User: The target is a KTSC domain-containing protein from Bacteroidota: MPSSVIKFMEYQEDSNTLKITFQTGAVYHYYDVPEFVYIGLRQARSKGRYLNTQIVGQFPFKRLQ
The starting antibody Fv is: VH: QVQLVQSGAEVKKPGSSVKVSCKASGGSLSDSLISWVRQAPGQGLEWMGWIISIIGLTNYAQKFQGRVIITADESSNTAYMELNSLKSEDTAVYYCAKRMEVENPYTGITTGFGLDIWGQGTMVTVSS VL: DIVLTQTPLSLPVSLGDQASISCRSSQSVLNYNRNNYLHWYLQKPGQSPKLLIYKISTRASGVPDRFSGSGSGTDFTLKISRVEAEDLGVYFCSQSTHGAGFTFGAGTKLELK

Predicted starting complex, target first:
Amino acid sequence: MPSSVIKFMEYQEDSNTLKITFQTGAVYHYYDVPEFVYIGLRQARSKGRYLNTQIVGQFPFKRLQ
Amino acid sequence: QVQLVQSGAEVKKPGSSVKVSCKASGGSLSDSLISWVRQAPGQGLEWMGWIISIIGLTNYAQKFQGRVIITADESSNTAYMELNSLKSEDTAVYYCAKRMEVENPYTGITTGFGLDIWGQGTMVTVSS
Amino acid sequence: DIVLTQTPLSLPVSLGDQASISCRSSQSVLNYNRNNYLHWYLQKPGQSPKLLIYKISTRASGVPDRFSGSGSGTDFTLKISRVEAEDLGVYFCSQSTHGAGFTFGAGTKLELK
Repeated sequence: MPSSVIKFMEYQEDSNTLKITFQTGAVYHYYDVPEFVYIGLRQARSKGRYLNTQIVGQFPFKRLQ
Repeated sequence: QVQLVQSGAEVKKPGSSVKVSCKASGGSLSDSLISWVRQAPGQGLEWMGWIISIIGLTNYAQKFQGRVIITADESSNTAYMELNSLKSEDTAVYYCAKRMEVENPYTGITTGFGLDIWGQGTMVTVSS
Repeated sequence: DIVLTQTPLSLPVSLGDQASISCRSSQSVLNYNRNNYLHWYLQKPGQSPKLLIYKISTRASGVPDRFSGSGSGTDFTLKISRVEAEDLGVYFCSQSTHGAGFTFGAGTKLELK
């Protein structure tokens, strides 16, 4: 779901991988993300705040672009 | 290999603002998590916030929310921390620091940990 | 919020002594995949902090093997097997698991008797 920070997001349940395209054009994959964390992000009132507190710095990641 | 060099010491009056710069060399700061940490004389370390400019995210410690603004300028490879409405208790050394990132060389997957690269610190004195 | 409590706050030693510093967290520092984001820093007089140990027990680059970290859950320890003059300063434990920021203990000053 779009937000002021997130352009696109996709979650792959079978690999617990959260894929985020940011409004800046950066693409990050976050690994070992439990589904309930993804659901929390999807439902968050402020997705930027949820990212800051629950995802960034909490999971292994790869920057693709 | 990354180095962080900060702007010089400042003396400020209560109620004013300060903006400290942190210039990176030997690598780009835009894809790094850059934190600001302060230390009052004789006291411990206090995290203020961080920026990851390539994703457009900033995060501020609750204590500083509404008073601190952390920004970055990609063209000059410089991060900034602005602290407003200064009080005497804001007298401290202000550090910028980069989060350590360990990349798996086979998968490219990265994990972040502590702050491994620190600037030299900027003394900000707030006095009337 | 998570609180890190260090003991002792001051640790007088003689050179060559073994030193042990405790850090207790108010909550577990485990994350969802059991990584522990508990770190140790040394700040020598007049210098910026330097990362010493990350992820409980992993020495940062260039850190001598006389430094070791251990612990689990809420209780963590930094040990120095034989204190040298260059080891004097203030040691901080830190966590980066909760709130995606950084929390620091109050510090332990390692100083000569």
Where do they meet?

Advisor: All structures and binding effects here are computed, not measured. With each chain numbered sequentially, heavy-chain CDR-H2 covers a largely hydrophobic patch including target V5, F22, Y28, L51 and V56. CDR-H3 pairs with the target's strand at F61, heavy-chain D31 forms a salt bridge with target R63, and the light chain reaches target F36 and Q58.

User: Is predicted binding better after heavy-chain I52→L and G56→K with light-chain N33→Y?

Advisor: Better, yes, so this mutant becomes the reference for further edits. In CDR-L1, N33 only grazes the target, whereas Y33 lies against target P34, F36 and F59. In CDR-H2, K56 packs against target T24, which glycine just brushes, while position 52 stays peripheral. Added packing plausibly helps, but no edit is isolated.

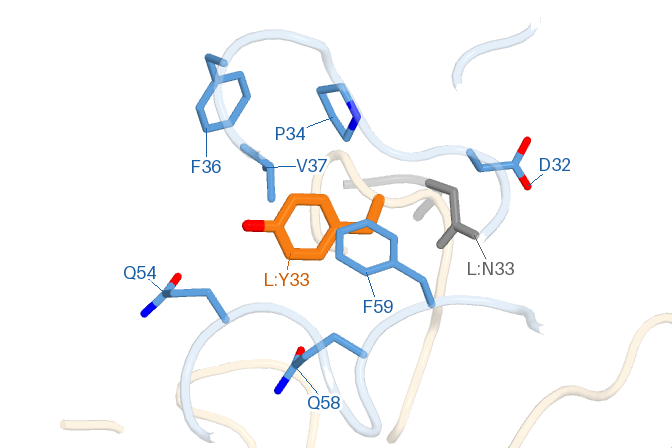
Light-chain N33→Y near target P34, F36 and F59, with the old side chain gray, the new orange and the target blue. The close-ups each come from a single predicted structure, whose polar contacts are dashed; the discussion ignores those that don't recur across predictions.

User: Is predicted binding gained or reduced with heavy-chain G108→V?

Advisor: Reduced, sharply. This CDR-H3 glycine skims target F61 and K62. Valine adds packing against target Y31 and P60, but hydrogen bonds to target N52 and G57 disappear elsewhere. The loop may need glycine's backbone freedom.

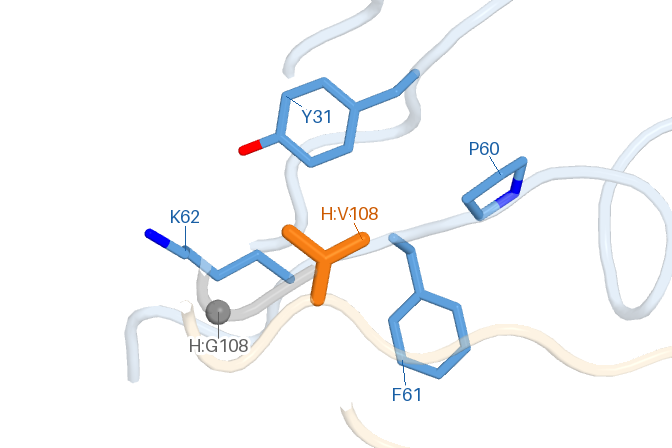
Heavy-chain G108→V near target Y31, P60, F61 and K62.

User: Do heavy-chain N59→D and light-chain Y33→E and R34→K compromise binding relative to the reference?

Advisor: Yes, they are predicted to. Light-chain E33 loses the ring's packing, and position 34 makes no lasting contact either way. In CDR-H2, D59 loses the hydrogen bond to target N52's backbone, probably because aspartate lacks asparagine's donor. Either loss could matter.

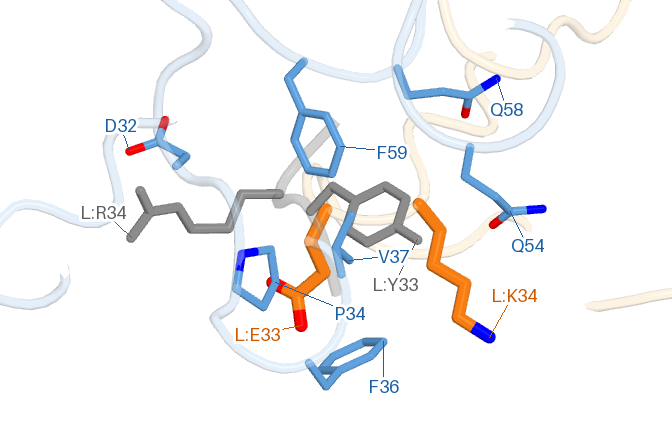
Light-chain Y33→E and R34→K near target P34, F36 and F59.

User: Evaluate the effect of heavy-chain T107→H on affinity.

Advisor: Predicted affinity decreases greatly. In CDR-H3, T107's backbone hydrogen-bonds to target K62. The mutant cannot be placed reliably, so contacts offer no explanation.

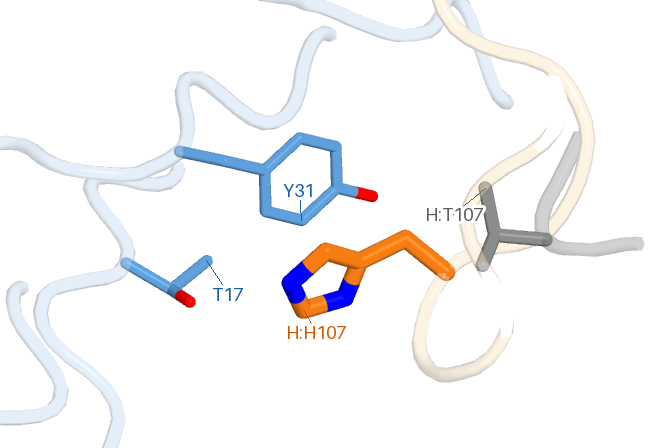
Heavy-chain T107→H near target T17 and Y31.

User: How do heavy-chain L57→F and I109→L affect the favourability of binding?

Advisor: It goes far down in the prediction. In CDR-H2, F57 keeps leucine's contacts with target V5 and L51 and adds F22, N52 and V56. In CDR-H3, L109 keeps target Y31 and P60 and adds K62. More contact need not mean better fit, though neither edit can be blamed alone.

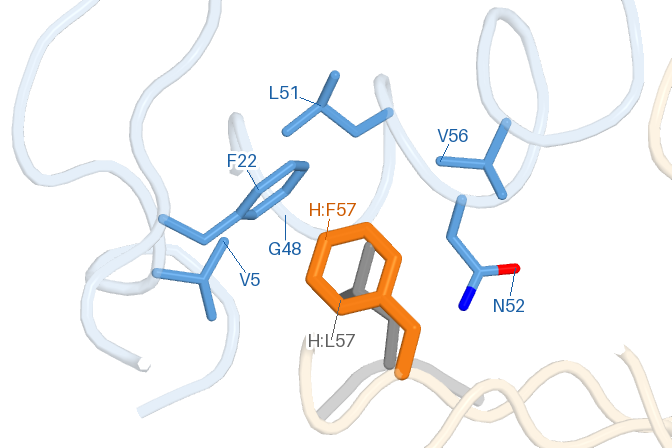
Heavy-chain L57→F near target V5, F22 and L51.

User: Tell me whether light-chain S96→N improves affinity.

Advisor: No, predicted affinity is about steady, and serine stays. This CDR-L3 position goes from no stable contact to brushing target G57 and Q58, apparently too little to matter.

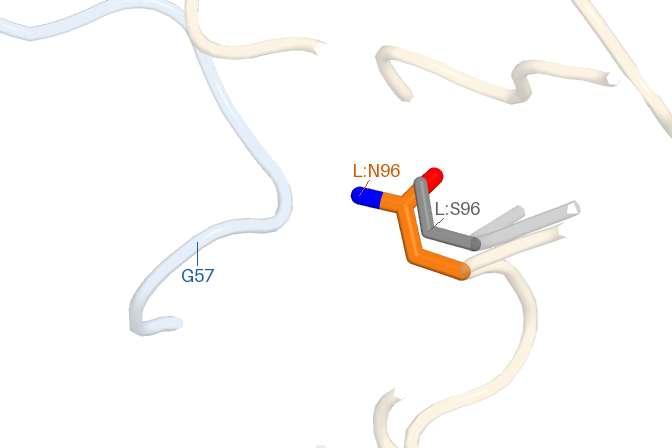
Light-chain S96→N near target G57.

User: Is modelled binding better after heavy-chain G112→L, or not?

Advisor: Better, and this mutant becomes the reference. Where the CDR-H3 glycine has no steady partner, leucine rests on target G57 and F61, probably burying nonpolar surface left uncovered before.

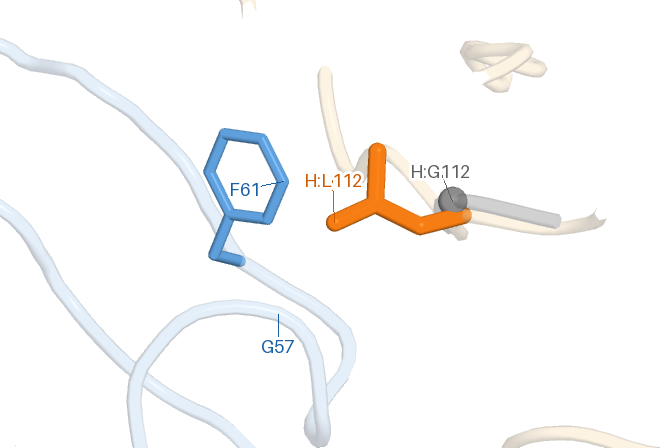
Heavy-chain G112→L near target G57 and F61.

User: Is binding gained or reduced with light-chain Y33→F?

Advisor: Neither; the prediction is essentially unchanged, so tyrosine stays. Phenylalanine keeps target P34 and F36 but loses F59, while light-chain R34 gains a hydrogen bond to target Q54. The hydroxyl seems dispensable.

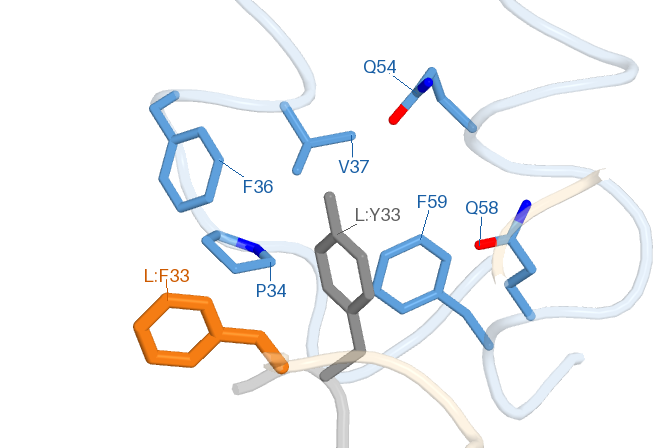
Light-chain Y33→F near target P34, F36 and F59.

User: Does heavy-chain I55→F compromise predicted binding?

Advisor: Yes, severely. Both CDR-H2 residues contact target F22 and Y28, but the ring trades target V56 for A26. Neighbouring heavy-chain I54 loses its packing on target A26 and its backbone hydrogen bond to target T24, suggesting that the bulk displaces the loop.

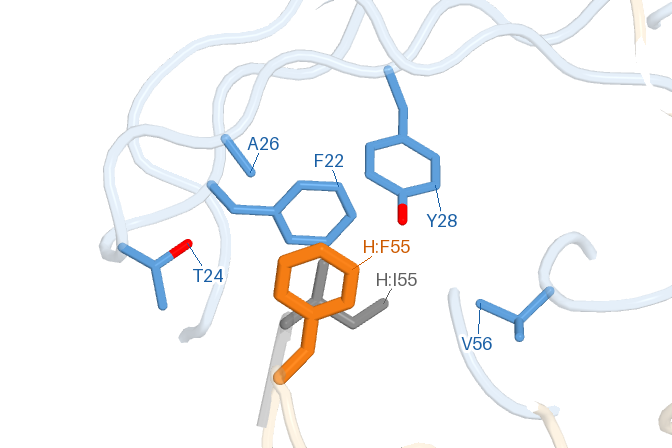
Heavy-chain I55→F near target F22, T24, A26 and Y28.

User: Evaluate the effect of heavy-chain G108→I and T110→M on affinity.

Advisor: Computed affinity decreases steeply. In the reference, both positions sit by target F61, with T110 bonded to it backbone to backbone. The mutant has no trustworthy structure. Losing glycine is a suspect, given the valine result, but methionine may contribute.

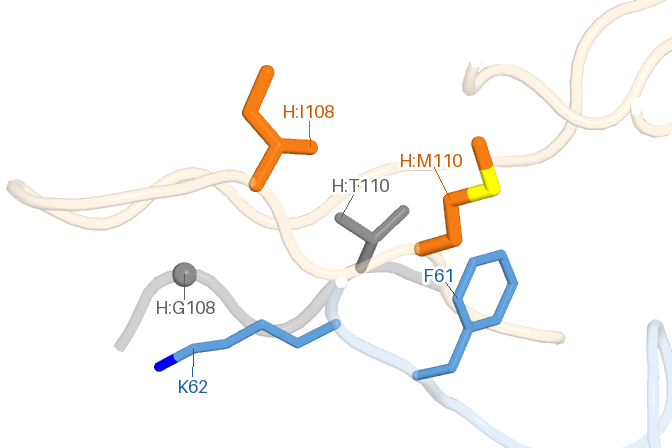
Heavy-chain G108→I and T110→M near target F61 and K62.

User: How do heavy-chain T110→L and light-chain H98→K affect the favourability of binding?

Advisor: It is predicted to go up, making this the reference. Heavy-chain L110 keeps threonine's backbone pairing and packing with target F61. In CDR-L3, K98 grazes target T53, Q54 and Q58, where histidine has no stable contact. Target R63 loses packing with heavy-chain I54 but gains a salt bridge to heavy-chain E101 and a hydrogen bond to heavy-chain D31. These shifts may help, but the edits' shares are unknown.

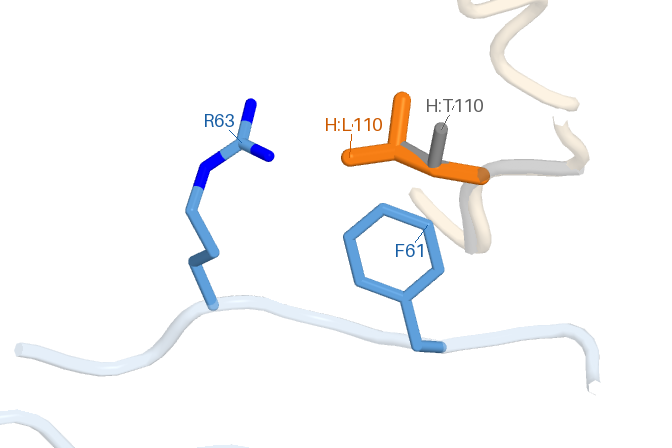
Heavy-chain T110→L near target F61 and R63.

User: Tell me whether heavy-chain L52→V and T107→Q with light-chain Y33→L improve affinity.

Advisor: No, expected affinity drops greatly, and no dependable pose emerges. Heavy-chain L52 and, by now, light-chain Y33 touch the target only lightly. As with histidine, replacing heavy-chain T107 may disturb the loop at target K62, though that is uncertain.

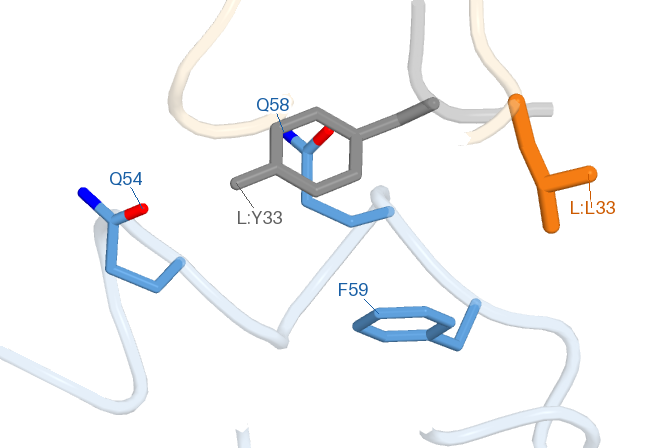
Light-chain Y33→L near target Q54, Q58 and F59.

User: Is predicted binding better after heavy-chain T58→Q?

Advisor: Not better; about unchanged, so threonine stays. Either residue at this CDR-H2 position hydrogen-bonds to target N52 through its own backbone, which may explain the tolerance.

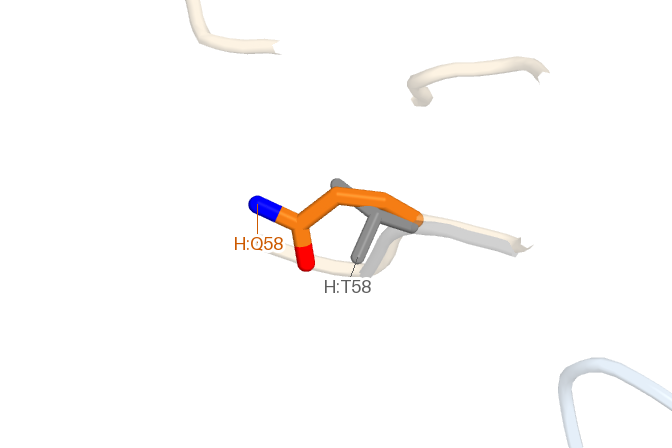
Heavy-chain T58→Q, with no target residue close enough to draw.

User: Is predicted binding gained or reduced with heavy-chain L33→Q, N59→D and T111→I?

Advisor: Much reduced. In CDR-H1, position 33 shifts its faint contact from target G57 to V56. In CDR-H3, I111 packs against target P60, which threonine only skims. Heavy-chain D59 again loses the hydrogen bond to target N52, a plausible but unisolated cause.

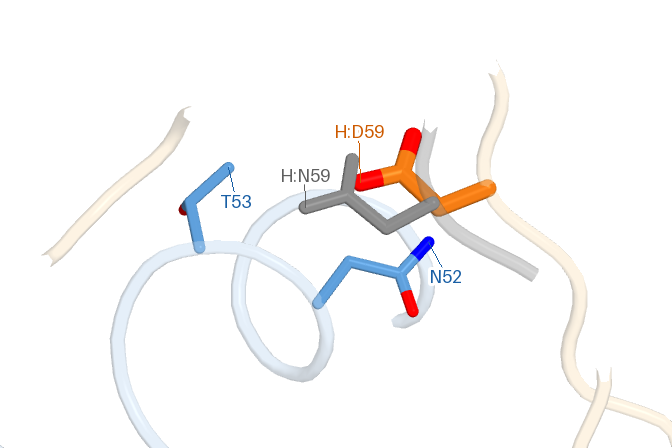
Heavy-chain N59→D near target N52 and T53.

User: Do heavy-chain I55→Y, N59→Q and L112→I compromise modelled binding?

Advisor: Yes, heavily. The tyrosine adds a hydrogen bond to target Y28, but its neighbours lose hold of target T24, echoing phenylalanine. The glutamine loses the bond to target N52, and the isoleucine keeps target F61 but loses G57. Any of these could contribute.

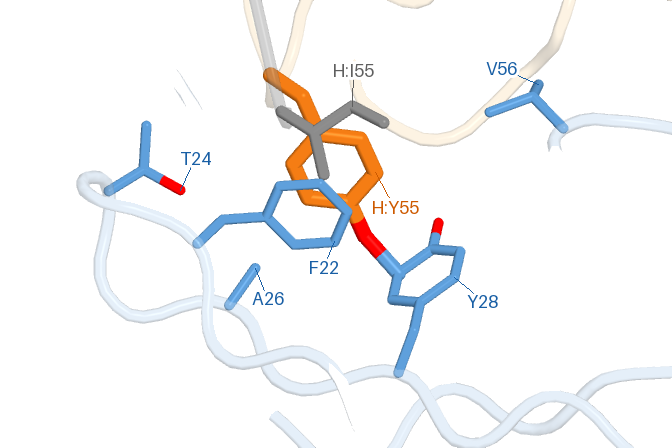
Heavy-chain I55→Y near target F22, T24, A26 and Y28.

User: Which design is best overall, and what does this target want?

Advisor: The best carries heavy-chain I52→L, G56→K, T110→L and G112→L with light-chain N33→Y and H98→K. Its interface is confidently modelled, and it is predicted to bind far better than the start: VH: QVQLVQSGAEVKKPGSSVKVSCKASGGSLSDSLISWVRQAPGQGLEWMGWILSIIKLTNYAQKFQGRVIITADESSNTAYMELNSLKSEDTAVYYCAKRMEVENPYTGILTLFGLDIWGQGTMVTVSS VL: DIVLTQTPLSLPVSLGDQASISCRSSQSVLNYYRNNYLHWYLQKPGQSPKLLIYKISTRASGVPDRFSGSGSGTDFTLKISRVEAEDLGVYFCSQSTKGAGFTFGAGTKLELK

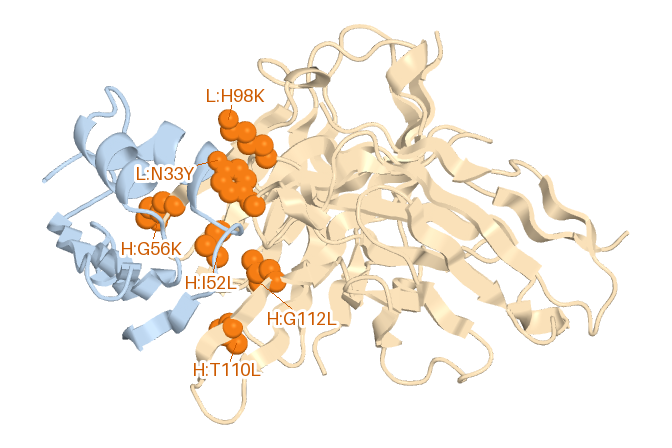
The final complex, with the target pale blue, the binder pale orange and changed side chains as orange spheres.

The predictions favor an interface carried by the heavy chain. In CDR-H2, that means aliphatic I54, I55 and L57 on the hydrophobic patch, W50 against target N52 and V56, and N59's amide bonding to target N52. In CDR-H3, it means I109 on target Y31 and P60, backbone pairing from position 110 to target F61, and leucine at 112, the only edit to help when tried alone. Acidic heavy-chain D31 and E101 complement target R63. Light-chain 33 accepts either tyrosine or phenylalanine, though its packing fades in the final design.

On the heavy chain, the predictions favor keeping T107 and G108 and avoiding aromatic bulk at 55. Less certainly, since those edits come in combinations, they also argue against a ring at 57 and against replacing N59.